Designing a minibinder against glucosamine 6-phosphate N-acetyltransferase

The target was glucosamine 6-phosphate N-acetyltransferase from Schizosaccharomyces pombe.

Target sequence: MKKDFHSTYYIIVVEDLESHHVIGTATLFLERKFLRGKGICGHIEEVIVHPDHQRKAIGKLMVLTLIKLAFSLNSYKVILDCSDSNVGFYEKCGLSRAGIEMKKYASHSII

Starting binder sequence: DDEKLELLVIVQVDDDGKEFRARIPIENVEFDEEIDDLASGKLIKIEFEGDDEELGEIISNAVQDALDEMKEELEEAEN

The two are predicted to dock like this:
Amino acid sequence: MKKDFHSTYYIIVVEDLESHHVIGTATLFLERKFLRGKGICGHIEEVIVHPDHQRKAIGKLMVLTLIKLAFSLNSYKVILDCSDSNVGFYEKCGLSRAGIEMKKYASHSII
Amino acid sequence: DDEKLELLVIVQVDDDGKEFRARIPIENVEFDEEIDDLASGKLIKIEFEGDDEELGEIISNAVQDALDEMKEELEEAEN
């Protein structure tokens, strides 16, 4: 029986200590597979770097950290969805092209 | 040009509201704009808020491993 950390979300926040501004954020979600294999799949979501600090190294630091964290927590893979324009960035982080995202919005939203 | 960053990692537990937090300051941060990579960065003392030392160590190692990978890639490109 493997250790259960009781958490499904790991949120990383990067702050520039000189300006005291948050300059980046990203989230790791661990999906525990229910059937055959009972593996863990890591999902990286909401990778955002502040427009005034658009350095790809900040994004790369966040993404690499979450990948290594996911594997250390026994994930067998890490996945994310991205726009076509971001594929090159994630390939530099060590991810490879896979499938495409399909989505359906609710028919009505009240804000 | 000697930048300082702090990574805050927050772990949220869905069913009991307990949080674990790790603060990881990184000093002497330099970026290489030509390859969009980290040229330098020194992980300083890591602080944990919570009672799970094993998780704290896992998070600390993940940050260090990411920094090491970025520095190693830059060093290989220069050599």
């Amino acid at each position: 029986m493997k250790k259960d950390f009781h958490s499904t979300y790991y949120i990383i926040v990067v702050e520039d200590l000189e300006s005291h501004h948050v300059i980046g954020t990203a989230t790791l979600f661990l999906e525990r597979k229910f059937l055959r294999g009972k593996g863990i799949c890591g999902h990286i979501e909401e990778v955002i770097v502040h427009p005034d600090h658009q350095r790809k190294a900040i994004g790369k630091l966040m993404v690499l950290t979450l990948i290594k964290l996911a594997f250390s927590l026994n994930s067998y893979k890490v996945i994310l969805d991205c726009s076509d324009s971001n594929v090159g960035f994630y390939e530099k982080c060590g991810l490879s092209r896979a499938g495409i995202e399909m989505k359906k919005y609710a028919s009505h939203s009240i804000i | 040009d000697d930048e300082k960053l702090e990574l805050l990692v927050i772990v949220q537990v869905d069913d009991d509201g307990k949080e674990f937090r790790a603060r990881i300051p990184i000093e002497n941060v330099e970026f290489d704009e030509e390859i969009d990579d980290l040229a330098s960065g020194k992980l300083i003392k890591i602080e944990f808020e919570g009672d799970d030392e094993e998780l704290g160590e896992i998070i600390s190692n993940a940050v260090q491993d990411a920094l090491d990978e970025m520095k190693e890639e830059l060093e290989e490109a220069e050599n």

All structures and outcomes described here were predicted by computer, and none was measured in an experiment.

The first design made the changes L5->S, V9->I and V11->A in the binder's first strand, and gave a predicted loss. L5 had rested against target V14, which the small, polar serine only grazed. I9 gained packing with target I12 and A11 still met target Y10, while binder D52 lost its salt bridge to target K3. Reduced hydrophobic contact at position 5 was a plausible cause, though not an isolated one. The starting binder remained the template, the design on which further changes were made.

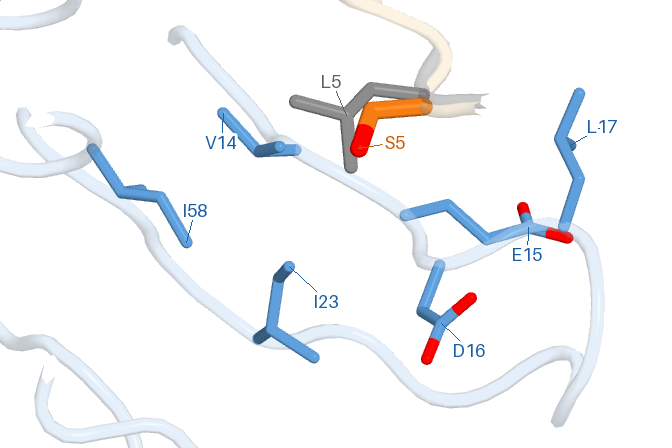
L5->S near target V14, E15, L17 and I23, with the old side chain in gray, the new one in orange and target residues in blue. Here and below, any dashes link polar atoms that lie close in one sampled model; the discussion ignores those that don't recur across predictions.

I58->K, in the binder's helix, left predicted binding about the same. Isoleucine had packed against target L73, whereas lysine lay against target S72 and hydrogen-bonded to its backbone. The new polar contact may have offset the lost hydrophobic one. The template kept I58.

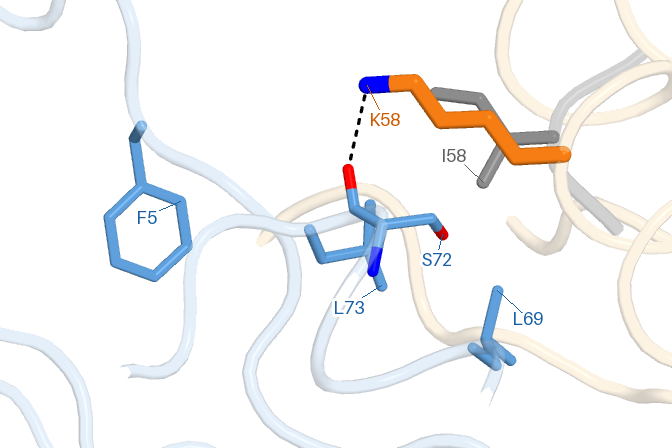
I58->K beside target F5, L69, S72 and L73.

With K4->W in the first strand and L55->W in the helix, the binder underperformed in silico. W4 still touched target L17 but lacked the backbone hydrogen bond that K4 had made with it. W55 reached target Y10 as well as F5, while nearby binder I58 moved from target L73 to F5. Either bulky ring may have disturbed the fit, and neither was kept.

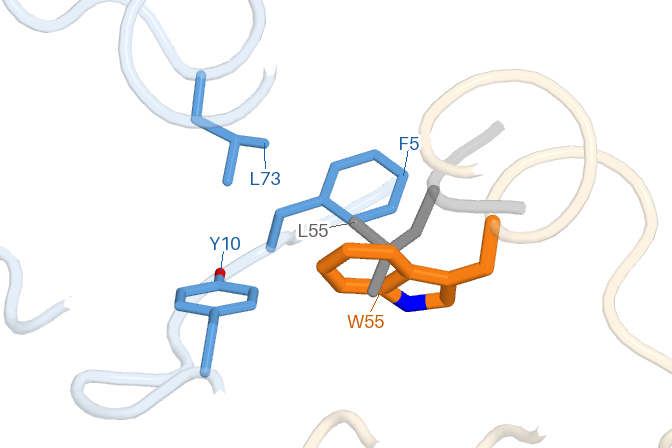
L55->W with target F5, Y10 and L73.

Q12->P, at the end of the first strand, brought a predicted gain. Glutamine had formed backbone hydrogen bonds with target S7 and Y9. Proline, which has no amide hydrogen, kept the bond to S7 and packed against Y9 instead of pairing with its backbone. Its rigid ring may have suited the aromatic side chain and steadied the strand's end. This design became the template.

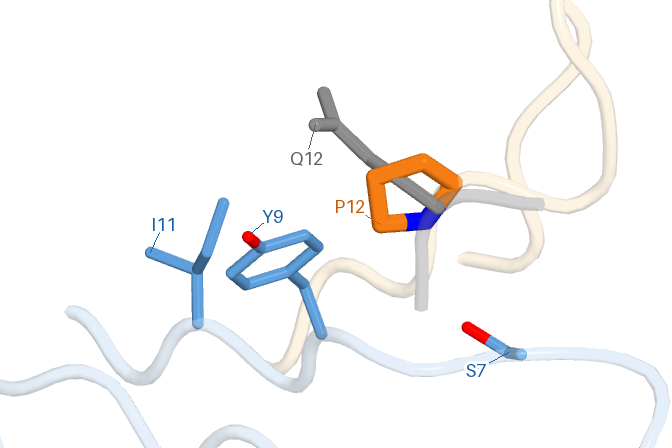
Q12->P next to target S7, Y9 and I11.

A design combining E3->R, I44->V and L67->I was predicted to bind more tightly. In the template, loop residue E3 had no lasting partner, but arginine formed a salt bridge with target D16 and a hydrogen bond with target H53. Position 44 stayed off the interface, and helix position 67 largely lost contact with target L61. The charge reversal was the likeliest contributor, although it was not tested alone. All three changes entered the template.

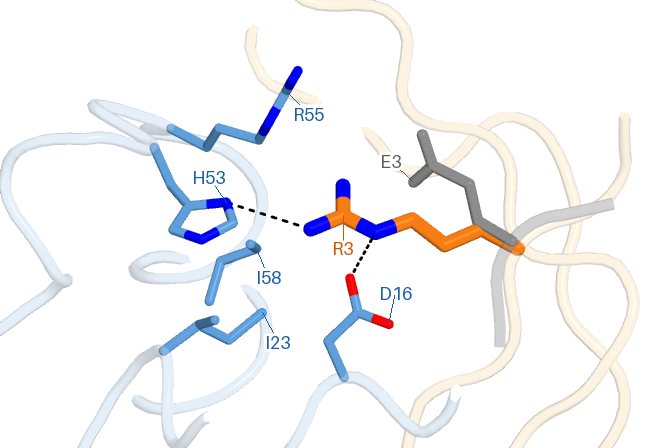
E3->R among target D16, H53 and R55.

R3->K made little difference to the prediction. Lysine preserved the salt bridge to target D16 and gave up the hydrogen bond to target H53, suggesting that positive charge mattered more than that extra bond. Arginine stayed.

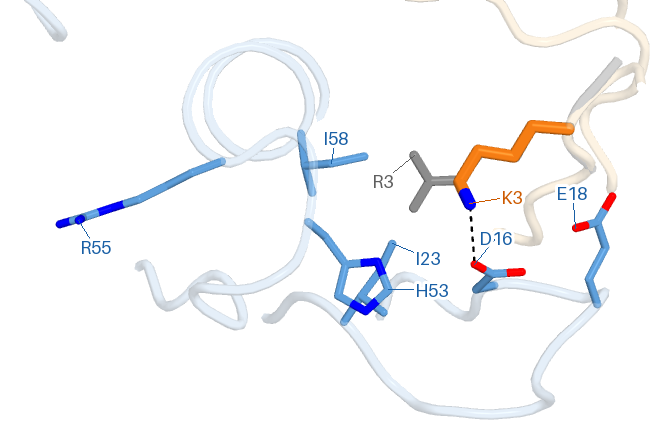
R3->K near target D16, E18 and H53.

Together, P12->Q, D36->E and L55->M were expected to hurt. Q12 traded packing against target Y9 for the earlier backbone bond, strand residue E36 added salt bridges to target K56 and K92, and position 55 shifted from target H6 to Y10. Undoing the favorable proline probably contributed, and the new salt bridges did not rescue the design. It was set aside.

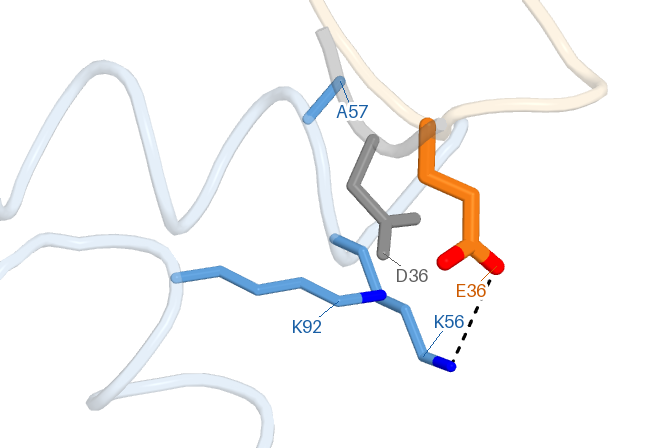
D36->E with target K56, A57 and K92.

The pair I10->L and D65->S performed about as well as the template in silico. Position 10 held its backbone hydrogen bond to target I11, an interaction that needs no particular side chain. In the helix, serine stayed against target K68, as aspartate had, and added a hydrogen bond to it. Neither change was adopted.

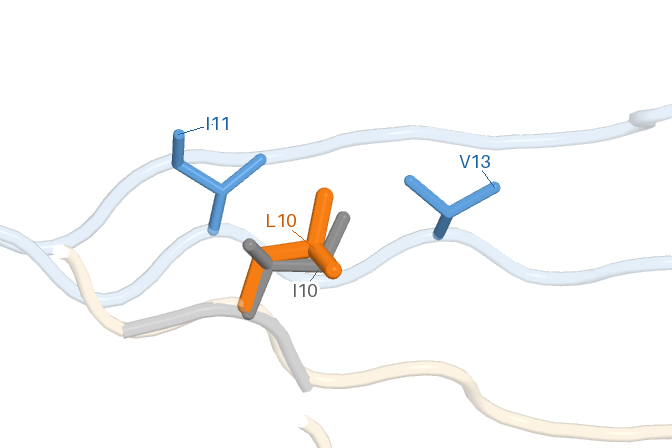
I10->L alongside target I11 and V13.

Introducing E6->Y, F31->L and E73->Q produced a large predicted loss. Y6 kept the backbone pairing with target E15 and removed a repulsion between like charges, while Q73 replaced a salt bridge to target K60 with a hydrogen bond. F31, in the third strand, had packed against target A57 and I58, and the smaller leucine made no stable contact. Losing that aromatic ring seemed the most likely cause. The template was unchanged.

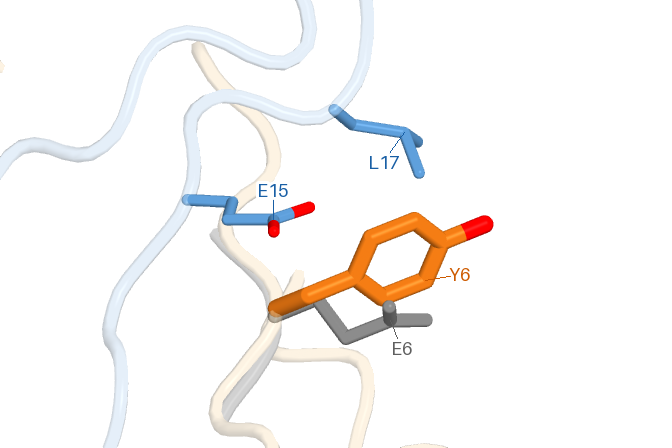
E6->Y beside target E15 and L17.

I10->S with E73->Q was predicted to be roughly neutral, and was not carried forward. Even serine maintained the backbone bond to target I11, and Q73 again hydrogen-bonded to target K60. The salt bridge at position 73 thus looked dispensable, pointing to position 31 or 6 as the source of the previous loss.

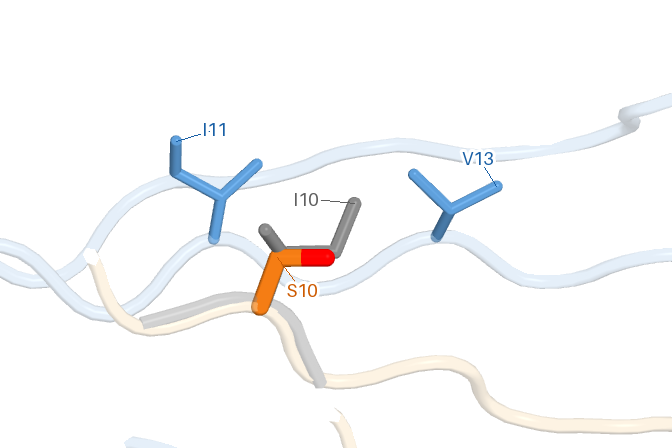
I10->S alongside target I11 and V13.

The helix changes V63->E, D65->W and A66->M gave a design predicted to bind far more weakly. It could not be placed reliably on the target, so only the old contacts offered clues. A66 had nestled among target L64, T65 and K68, with V63 brushing target T65 and D65 lying against target K68. Added bulk or a partly buried charge may have kept the helix from seating. All three were discarded.

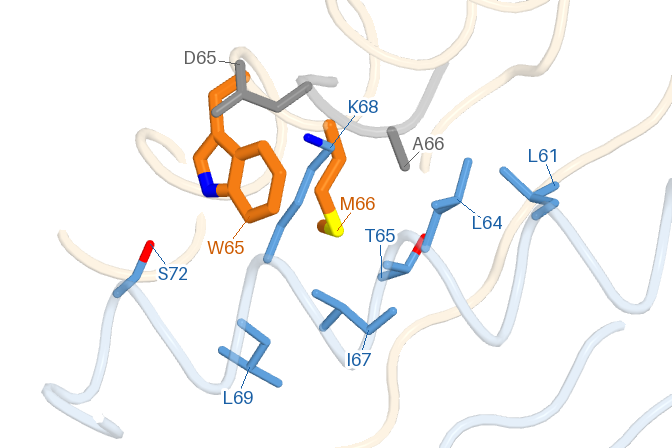
A66->M and D65->W, overlaid on the template's pose, near target L64, T65, K68 and L69.

A design carrying E33->K, I58->K and M70->A underperformed the template in silico and was dropped. Loop position 33 had no steady partner in either form, and K58 again bonded to the backbone of target S72, a change that had been neutral alone. Suspicion therefore fell on position 70 in the helix. Methionine had spanned target A57, K60, L61 and L64, a patch that alanine was too short to reach.

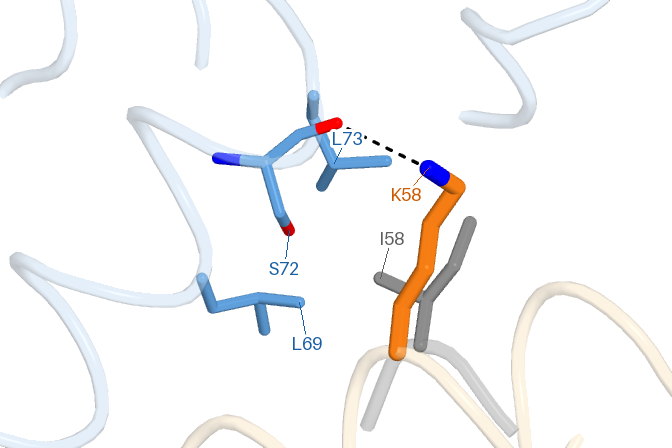
I58->K near target L69, S72 and L73.

With V9->L, predicted binding hardly moved. Both side chains packed against target I12, so this strand position appeared to have room for a larger hydrophobic residue without rewarding it. The template retained valine.

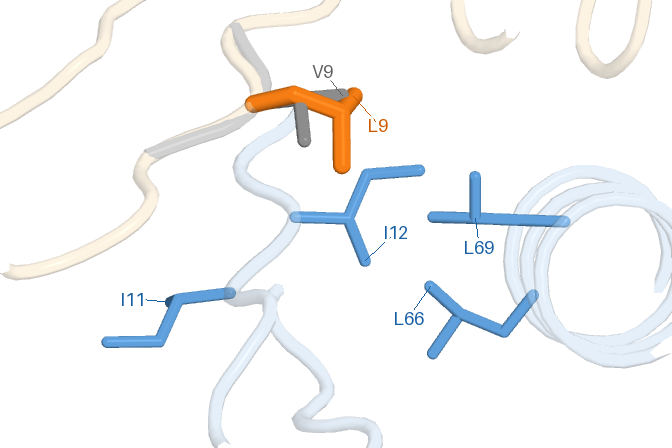
V9->L among target I11, I12, L66 and L69.

L5->E, A62->H and V63->L were together expected to hurt severely. No dependable binding arrangement emerged, and the template stood. L5 had packed against target V14 and D16, so glutamate would have put a negative charge beside a hydrophobic residue and another acid. Helix residue A62 had fitted against target K68 and L69, where histidine may have been too large. These effects could not be separated.

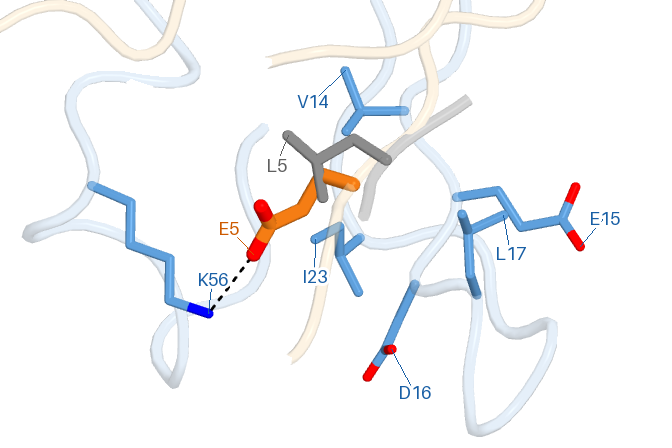
L5->E near target V14, E15, D16 and L17.

Combining K4->L, D36->Q and A66->Q led to a large predicted loss. L4 preserved the contacts with target L17, and Q36 added a hydrogen bond to target K56. Q66 gained contact with target L61 and a hydrogen bond to target K68, but binder E69 and M70 both lost their packing against target L64, and E69 also against K68. The longer side chain may have propped the helix away, gaining contacts at its neighbors' expense. None of these changes was kept.

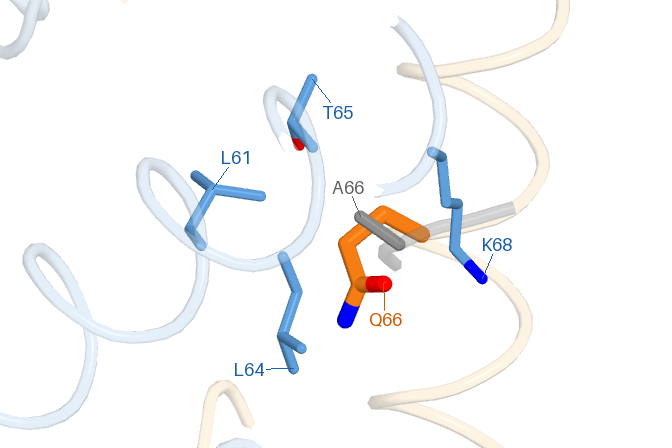
A66->Q among target L61, L64, T65 and K68.

After L8->K, I59->E and A66->P, the binder was predicted to bind far more weakly. Its placement was too uncertain to read new contacts. In the template, L8 had paired with the backbone of target V13, I59 had packed against target L69, and A66 had sat against target L64, T65 and K68. Proline tends to break helices and glutamate is a poor partner for leucine, so either could have disrupted this face. The design was rejected.

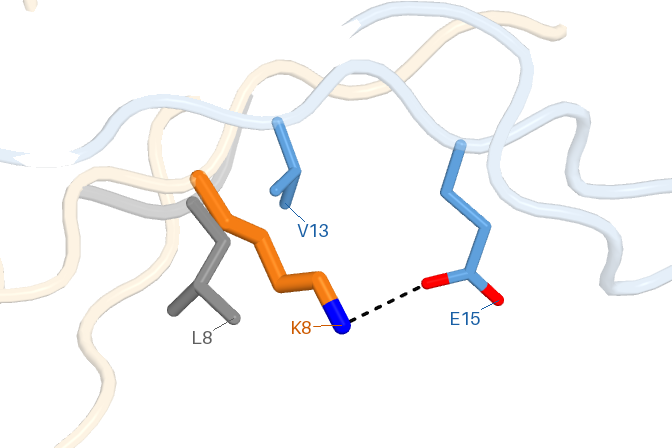
L8->K beside target V13 and E15.

The design with P25->V and L74->A outperformed the template in silico. P25, in the second strand, had made no lasting contact, whereas valine packed against target L17. Valine also suits a strand better than proline does. Helix position 74 stayed off the interface, and binder D37 gained packing against target K60. The contacts pointed to V25, though neither change was tested alone, and both were kept.

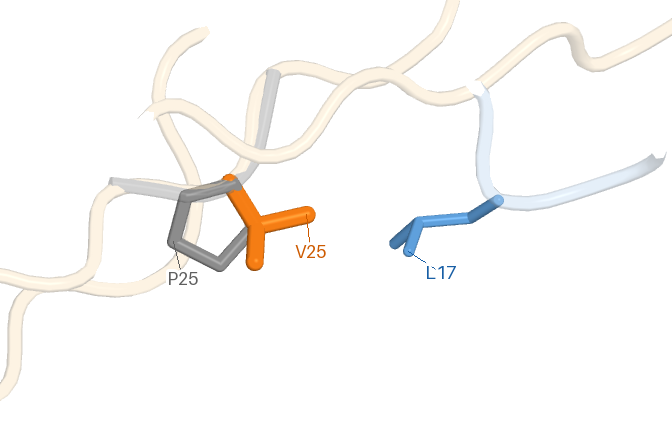
P25->V next to target L17.

That design was the best overall, carrying E3->R, Q12->P, P25->V, I44->V, L67->I and L74->A. It showed a large predicted gain over the start, with a confidently modelled interface.

Final binder sequence: DDRKLELLVIVPVDDDGKEFRARIVIENVEFDEEIDDLASGKLVKIEFEGDDEELGEIISNAVQDAIDEMKEEAEEAEN

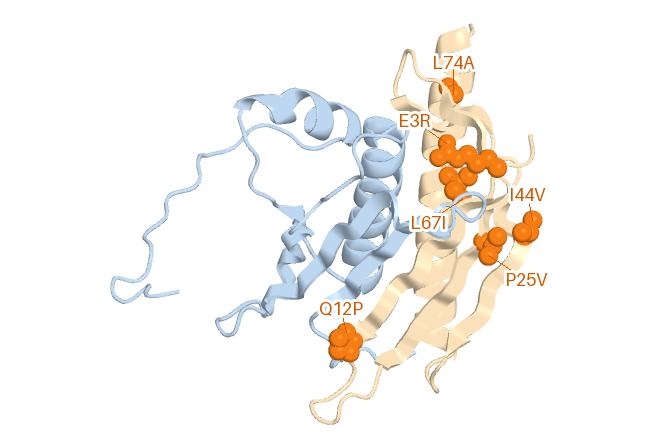
The whole final complex, with the target in pale blue, the binder in pale orange and side chains that differ from the start as orange spheres.

For this target, the predictions favored a binder whose first strand paired through its backbone at positions 4, 6, 8 and 10 with target L17, E15, V13 and I11. Around that strand, they favored a positive residue at 3 for target D16, leucine at 5 for target V14, proline at 12 for target Y9 and valine at 25 for target L17. Against the target's helical surface, they favored aromatic F31, small A62 and A66, hydrophobic I59 and a long nonpolar side chain at 70. Apart from P12, these preferences were inferred from changes made in groups.

Binder positions 9, 10, 58, 65 and 73 tolerated some substitution. The predictions argued against polar residues at 5, shrinking F31 or M70, and putting bulk, buried charge or proline on the helix face that met the target.